# Antibody variants against a YlxP-like protein

The target was a YlxP-like protein from Thermoactinomycetaceae: MHIGLLDCRCLLPGATSLKDKRRAVKSGLSRIRHRLNLSVAEVGAQDNRRWAELAVAGVGSDRRIVEKELQEAMRLLESVHDLEIVDAEISFL

The starting antibody Fv, with its heavy (H:) and light (L:) chains each numbered sequentially, was: VH: QVQLVQSGAEVKKPGASVKVSCKGSGYTFTEDGMHWVRQAPGQRLEWIGEIDPESGETKYNQKFKGRVTLTVDISASTAYMELSSLRSEDTAVYYCARLIVSSAGIQMIWGQGTLVTVSS VL: DVVMTQSPLSLPVTPGEPASISCRSSQSGHRVPTKRLLNWYLQKPGQSPQLLIYGASNRASGVPDRFSGSGSGTDFTLKISRVEAEDVGVYYCMQAAKAPYTFGQGTKVEIK

Predicted starting complex, target first:
């Protein structure tokens, strides 16, 4: 059994309000939830309109499959307008 | 013009605390994060931490965790850095810096610096 | 912590000649390239640092076009096409992708 974690630090360069930031973050989380069997949440900077800290977790019997799914989650986050990943790390527990 | 104006030089003894102020003008104070950086004589620049003026959320360089406190007074458009349990190696110029975010990246715009000297 | 390594640390130049400064970041794992959050600063004698280049290659407002930045991944370069007397000082690269934000050692540019 493998448990993988993707930690992302994201920038929202176009957000002019906290509502704008939350809309962009919600869009990214929703894309992951709809397309991948992973758990995802905003875990830091929740009241900051310019920054978001996001976490994605997956479990599986094959480490390479879990890592591939987390990399796809990262790609989905990168597809969100006005959400930019500036630091990302995949780790296994 | 955007300006960051810092409080004047300070001389402190080991074990004391110092509180440096940074007044922002010419921009909406709550729009941009406020960062603090120091430079000891002959040393590289060292990031101390940041504060989001709107939410009050802080992030600290682990090196200073437990000794540094960042705060803001939004009504005065002023940020503060307090460093406690001063040591001689804390002698440095302390800068505040406004962090501007755009699609092309970030920009730091620096205050004039505040010399803090720690000597017995 | 991300370590930023500059080369050279001292750079004596003749006015009118080009200068080049490199900056290399440490790397590990699956990190996203830091290009967007790689900045260059000049600290002139007795002054605070001033922004020259942001996002690895964008000149800040008021910066002459003799300054240019390039690079990606872990390797970045600042170039001055023709050094002028007012360009003396210490040049720093900085990364702001991962806290703590970290600076290079500095490159002291001086007229020889």
């Amino acid at each position: 059994m493998h448990i993988g974690l993707l930690d992302c630090r994201c920038l929202l360069p176009g957000a002019t309000s906290l509502k704008d930031k939350r809309r962009a973050v919600k869009s990214g989380l929703s894309r992951i939830r709809h397309r991948l069997n992973l758990s995802v949440a905003e875990v830091g900077a929740q009241d900051n309109r310019r920054w978001a800290e996001l976490a994605v977790a997956g479990v599986g019997s094959d480490r390479r499959i879990v890592e591939k799914e987390l990399q796809e989650a990262m790609r989905l986050l990168e597809s969100v307008h006005d959400l930019e990943i500036v630091d990302a790390e995949i780790s296994f527990l | 013009q955007v300006q960051l104006v810092q409080s004047g030089a300070e001389v402190k003894k080991p074990g004391a605390s110092v509180k440096v102020s940074c007044k922002g003008s010419g921009y909406t104070f709550t729009e941009d994060g406020m960062h603090w950086v120091r430079q000891a004589p002959g040393q590289r620049l060292e990031w101390i931490g940041e504060i989001d003026p709107e939410s009050g959320e802080t992030k600290y360089n682990q090196k200073f965790k437990g000794r540094v406190t960042l705060t803001v007074d939004i009504s005065a458009s002023t940020a503060y850095m307090e460093l406690s349990s001063l040591r001689s190696e804390d002698t440095a110029v302390y800068y505040c810096a406004r962090l501007i975010v755009s699609s092309a990246g970030i920009q730091m715009i620096w205050g004039q610096g505040t010399l803090v000297t720690v000597s017995s | 912590d991300v370590v930023m390594t500059q080369s050279p640390l001292s750079l004596p130049v003749t006015p009118g000649e080009p200068a080049s400064i490199s900056c290399r970041s440490s790397q590990s794992g699956h990190r996203v390239p830091t290009k967007r959050l790689l900045n260059w600063y000049l600290q002139k004698p007795g002054q605070s640092p001033q922004l020259l280049i942001y996002g690895a290659s964008n000149r800040a407002s008021g910066v002459p076009d003799r300054f240019s930045g390039s690079g990606s991944g872990t390797d970045f370069t600042l170039k001055i096409s023709r050094v002028e007397a007012e360009d003396v000082g210490v040049y720093y690269c900085m990364q702001a992708a991962k806290a703590p934000y970290t600076f290079g050692q500095g490159t002291k540019v001086e007229i020889k």

Nothing was measured in a lab: the structures and the effect of every swap were computed.

## The CDR3 loops and CDR-H1

We began with H:S103→I/L:A97→D, a poorer predicted binder than the start, which remained our reference, the best design so far. The serine in CDR-H3 had only grazed P13 (residues without a prefix belong to the target), while the alanine in CDR-L3 had made a backbone hydrogen bond to R9. The candidate could not be placed reliably on the target, so we could not tell whether the added bulk, the added charge or both mattered.

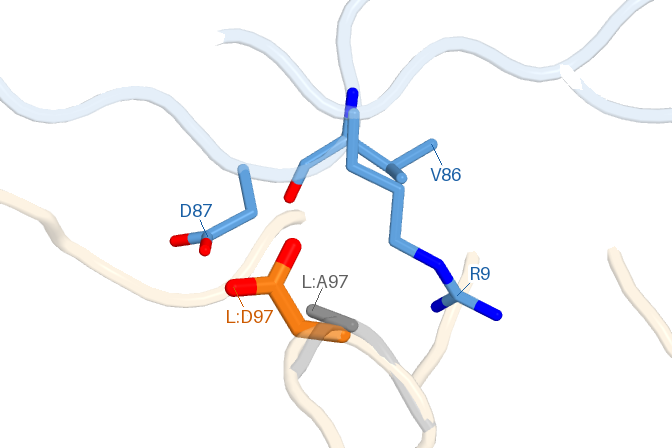
L:A97→D is laid onto the earlier design's pose near R9, V86 and D87, with the old side chain gray, the new one orange and target residues blue. These views use one predicted model apiece and draw its polar contacts as dashes; some don't hold up in repeat predictions, and the text doesn't count them.

Next came H:E31→Q/H:G33→D in CDR-H1. The pair was predicted to improve binding, and this candidate became the reference. H:Q31 kept the glutamate's backbone hydrogen bond to R50 and added one to R49. Where the glycine had made no lasting contact, H:D33 formed a hydrogen bond to N48 and a salt bridge with R50, and H:D52 gained a salt bridge with that same arginine. Carboxylates plausibly suited this positively charged target loop, although this comparison alone could not divide the credit.

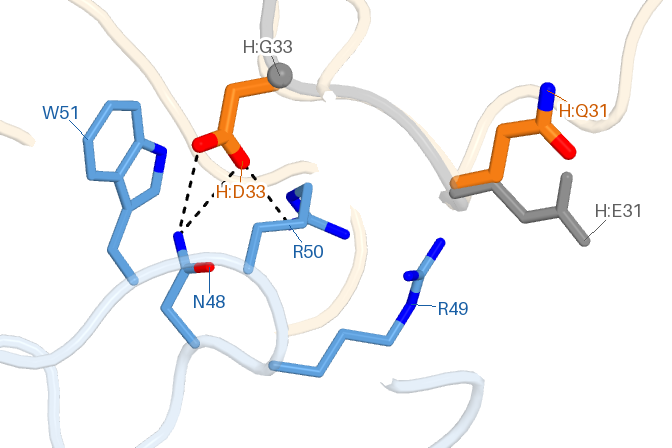
H:E31→Q/H:G33→D is shown with N48, R49, R50 and W51.

What about H:D33→F alone? It was computed to be strongly unfavorable, and the aspartate stayed. The aspartate had engaged both N48 and R50, whereas a phenyl ring could offer neither a comparable hydrogen bond nor a negative charge. No dependable pose emerged, so the loss of those polar contacts was a likely explanation rather than something we could see.

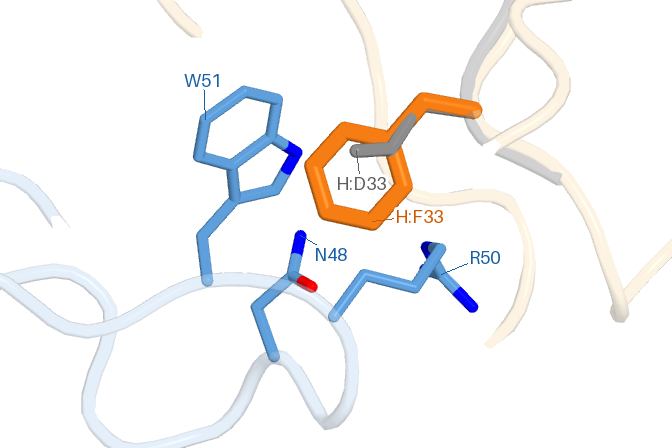
H:D33→F is laid onto the earlier design's pose beside N48, R50 and W51.

## Around R9 and W51

In CDR-L3, L:A96→G/L:A99→H gave a better predicted binder, and both swaps entered the reference. L:G96 preserved the backbone hydrogen bond to R9, on a target strand. L:A99 had had no consistent partner, but the histidine both lay against R9 and hydrogen-bonded to it, as a flat, polar ring can. Elsewhere, H:V101 gained contact with W51, and the positive H:K59 was no longer close to the equally positive R9. A more accommodating setting for that arginine may have explained the pair's gain.

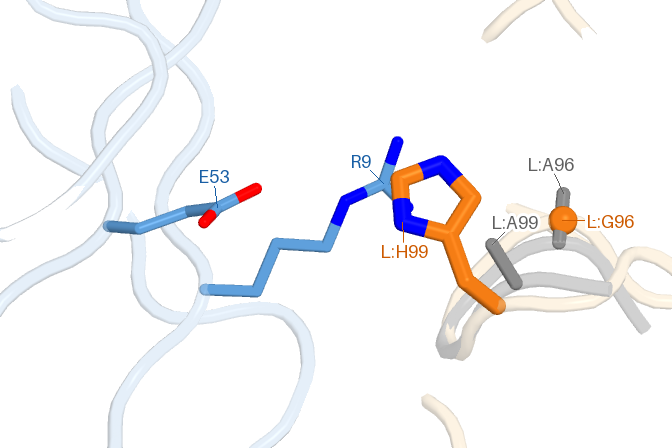
L:A96→G/L:A99→H is shown with R9 and E53.

The candidate H:D32→P/L:G96→A was predicted to impair binding severely, so the reference stood. In CDR-H1, the aspartate had brushed R50, and the proline made no stable contact. Position L:96 bonded to R9 through its backbone either way. The other losses lay at unchanged residues: H:Q31 gave up its bond to R49, and both H:V101 and H:I106 came away from W51. Proline might have distorted its loop, or the restored methyl group might have crowded its neighbors, but neither swap was tested alone.

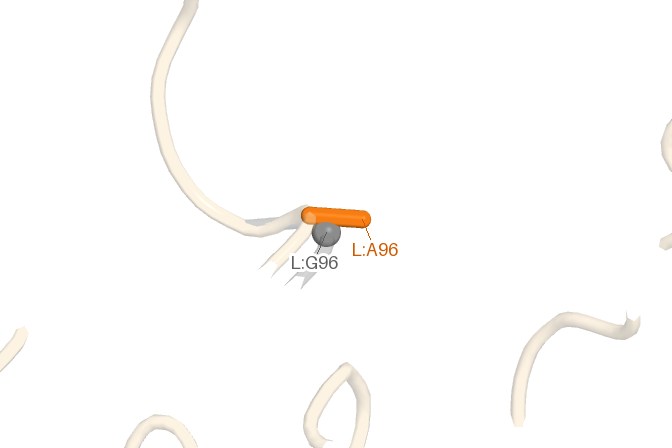
L:G96→A is shown with no target residue near enough to draw.

With H:I106→F/L:Y101→D, we had a much poorer predicted binder and kept neither swap. In CDR-H3, phenylalanine rested against W51 as isoleucine had. In CDR-L3, however, the tyrosine had pressed against R9 and hydrogen-bonded to it, while the aspartate found no steady partner. So an opposite charge was not enough to hold the arginine. H:V101 also lost W51, though H:D33 gained a hydrogen bond to it. Removing the tyrosine looked costly, but the larger ring at H:106 could have contributed.

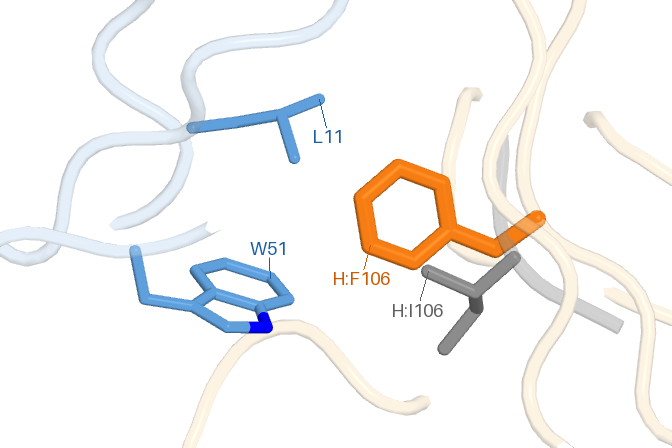
H:I106→F is shown beside L11 and W51.

H:S55→L/H:L99→T, in CDR-H2 and CDR-H3, was computed to be highly unfavorable and was set aside. The serine had made only glancing contact with D47, as had the leucine with W51. The candidate's placement was uncertain, and those faint contacts did not explain so large an effect.

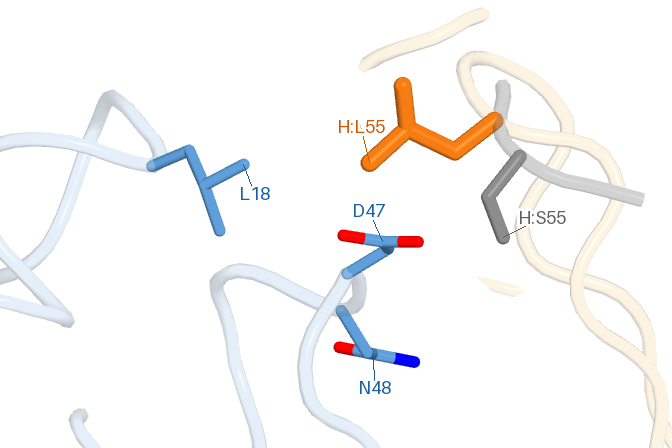
H:S55→L is shown with the target's L18, D47 and N48.

On the light chain, L:L37→W/L:H99→R was predicted to impair binding greatly, leaving the reference unchanged. The CDR-L1 leucine had sat against V86, and the histidine had packed and hydrogen-bonded with R9. Without a trustworthy pose, we had only chemistry to go on: tryptophan may have been too bulky, and arginine would have brought a positive charge toward R9.

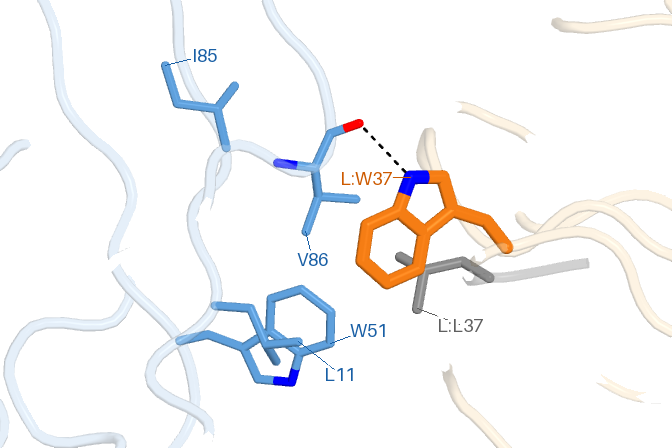
L:L37→W is shown among the target's L11, W51, I85 and V86.

## The loops facing R50 and V86

The candidate H:D33→G/L:A97→Y was a poorer predicted binder and was not carried forward. Glycine lost the aspartate's bonds to N48 and R50, and the salt bridge from H:D52 to R50 went too. The tyrosine kept the alanine's backbone bond to R9, but other light-chain contacts shifted. L:H30 gained packing with M74 and A88, while L:T34 left V86 and L:K98 lost its salt bridge with E89. The new packing apparently did not make up for the combined losses.

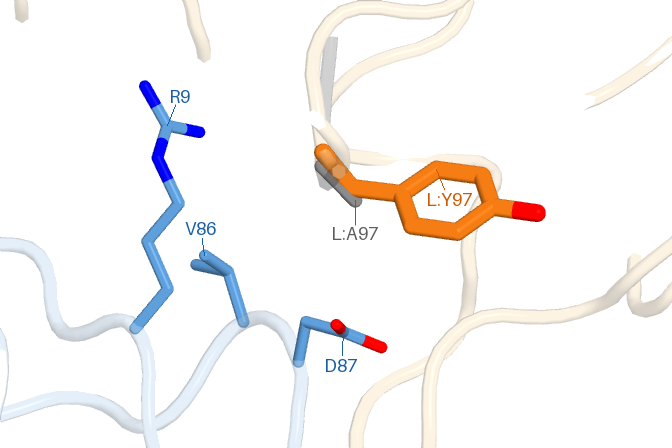
L:A97→Y is shown with R9, V86 and D87.

For H:T30→E/H:V101→W, the computed effect was very unfavorable, and the reference held. The threonine in CDR-H1 had only skimmed R50, but the valine in CDR-H3 had nestled among the target's L11, P13, R50 and W51. A site that fitted a compact valine may have had no room for tryptophan. That remained an inference, with two swaps at once and no reliable structure of the complex.

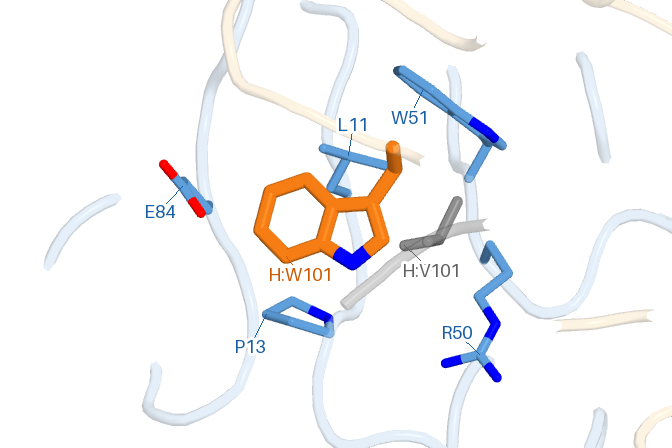
H:V101→W is shown with the target's L11, P13, R50, W51 and E84.

Then came L:L37→G on its own, which was predicted to improve binding and gave us a new reference. The leucine had packed against V86, and the glycine hardly reached it. Next door, though, L:R36 gained a hydrogen bond to the backbone of I85. Some contacts disappeared: H:E57 with the backbone of A45, H:V101 with R50, and the salt bridge from L:K98 to D87. Perhaps less bulk and a freer backbone let CDR-L1 settle along the target strand, and that outweighed what was lost.

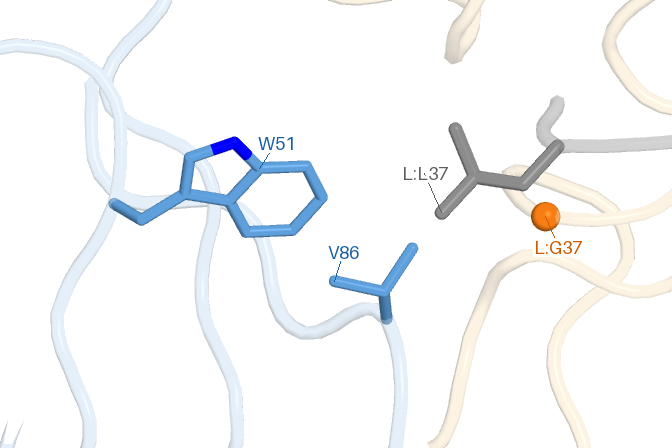
L:L37→G is shown near W51 and V86.

## The heavy chain beside N48 and R50

H:T30→D left predicted binding essentially unchanged, so the reference kept its threonine. Both the old and the new residue made only marginal contact with R50. An acid at the fringe of this site, forming no salt bridge, seemed to add nothing.

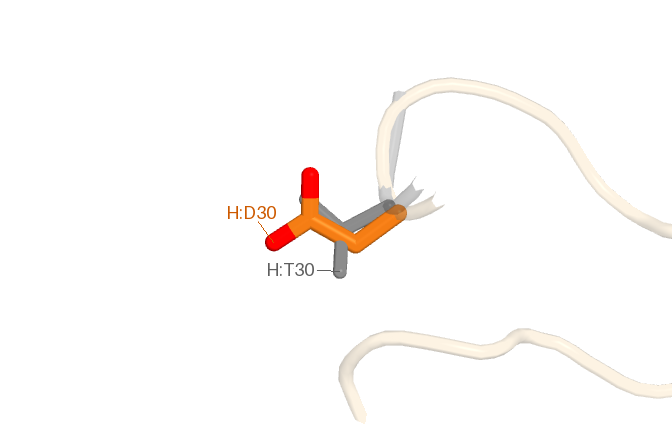
H:T30→D is shown without target residues, none being close enough to draw.

In CDR-H2, H:D52→T was computed to be roughly neutral and was not adopted. The aspartate's salt bridge with R50 gave way to a hydrogen bond and packing between the threonine and N48. Meanwhile R50 found other partners, a backbone hydrogen bond from H:T30 and a salt bridge with H:E54. These exchanges may simply have balanced out.

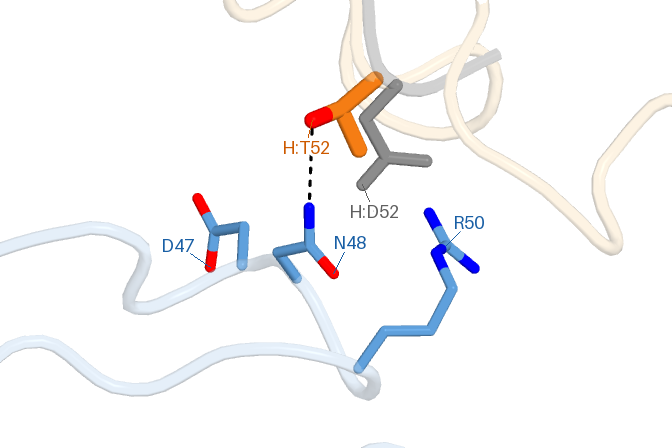
H:D52→T is shown with D47, N48 and R50.

H:D33→R/L:T34→L made a far poorer predicted binder, and we stayed with the reference. The aspartate had bonded to N48 and R50, while the CDR-L1 threonine had scarcely met V86. The new contacts could not be established with confidence. A long, positive side chain facing R50 was the natural suspect, although the leucine's share was unknown.

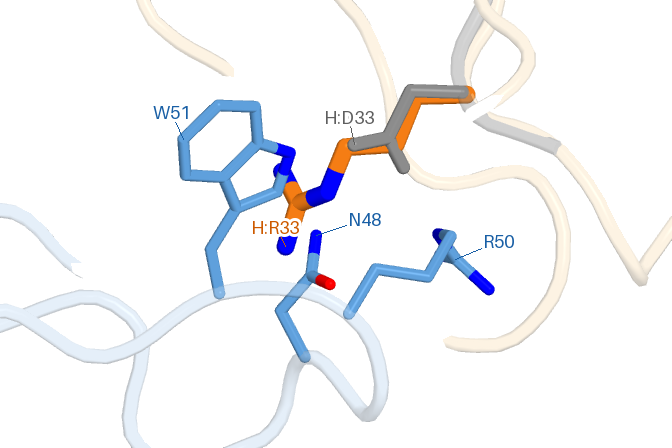
H:D33→R is laid onto the earlier design's pose near N48, R50 and W51.

And H:D33→E by itself? That swap was predicted to impair binding, and aspartate was retained. Glutamate kept the hydrogen bond to N48 and added one to W51, but it lost the salt bridge with R50. H:E54 picked up a bridge to R50 and H:V101 packed against it, evidently without making up the difference. The charge was the same, so the extra methylene probably carried the carboxylate out of its best position.

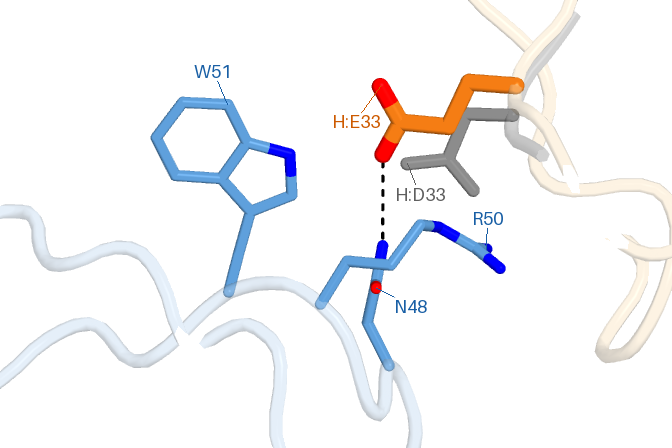
H:D33→E is shown with N48, R50 and W51.

## CDR-L1 along A88 to I90

L:H30→F/L:R31→N was computed to be unfavorable, and the reference stayed as it was. The histidine had lightly touched A88, E89 and I90, and the arginine had just reached A88. Their replacements made firmer contact, phenylalanine with E67 and I90 and asparagine with E89, and L:K98 regained its salt bridge with D87. The contacts did not account for this outcome, a reminder that closer packing need not mean better predicted binding.

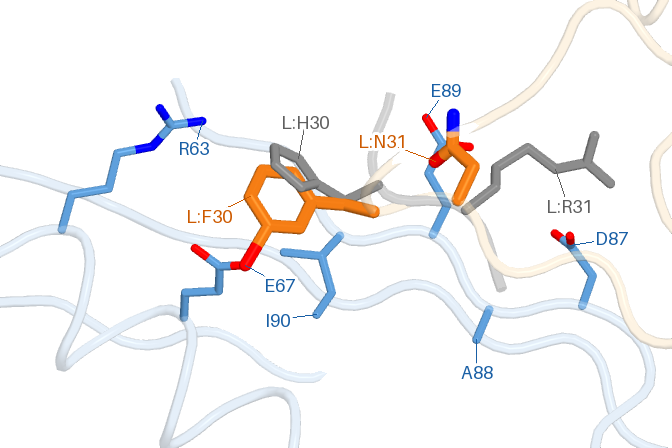
L:H30→F/L:R31→N is shown with R63, E67, D87, A88, E89 and I90.

## The whole interface

The best design overall was the candidate that introduced L:L37→G. It carried H:E31→Q/H:G33→D/L:L37→G/L:A96→G/L:A99→H, had a confidently modelled interface, and was a far better predicted binder than the start.

Its sequence was: VH: QVQLVQSGAEVKKPGASVKVSCKGSGYTFTQDDMHWVRQAPGQRLEWIGEIDPESGETKYNQKFKGRVTLTVDISASTAYMELSSLRSEDTAVYYCARLIVSSAGIQMIWGQGTLVTVSS VL: DVVMTQSPLSLPVTPGEPASISCRSSQSGHRVPTKRGLNWYLQKPGQSPQLLIYGASNRASGVPDRFSGSGSGTDFTLKISRVEAEDVGVYYCMQGAKHPYTFGQGTKVEIK

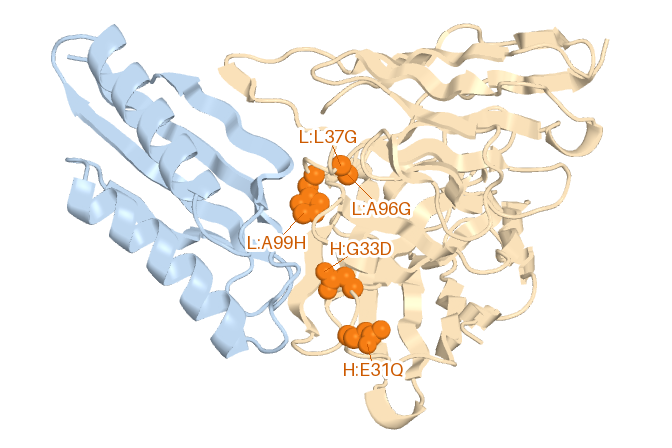
The whole final complex is shown with the target pale blue, the binder pale orange and the side chains that differ from the start as orange spheres.

So what did this target want? At its N48 to R50 loop, the predictions favored a short acid at H:33, where aspartate outdid both glutamate and phenylalanine in single swaps. H:Q31 supported it with backbone hydrogen bonds, and H:D52 with a salt bridge, although threonine served about as well there.

At R9, they favored polar aromatic rings, L:H99 and L:Y101, together with backbone hydrogen bonds from the small L:G96 and L:A97. The hydrophobic patch formed by the target's L11, P13 and W51 was covered by the aliphatic H:L99, H:V101 and H:I106, with H:S103 against P13. Along the strand from E84 to E89, the predictions preferred glycine to leucine at L:37. There L:R36 paired with E84 and the backbone of I85, L:V32 lay against A88, and L:K98 paired with E89.

The clearest thing to avoid was a longer or nonpolar side chain at H:33. More tentatively, because these swaps came in pairs, the predictions argued against arginine facing R50 or R9, tryptophan at H:101 or L:37, proline at H:32, and trading the ring of L:Y101 for an acid.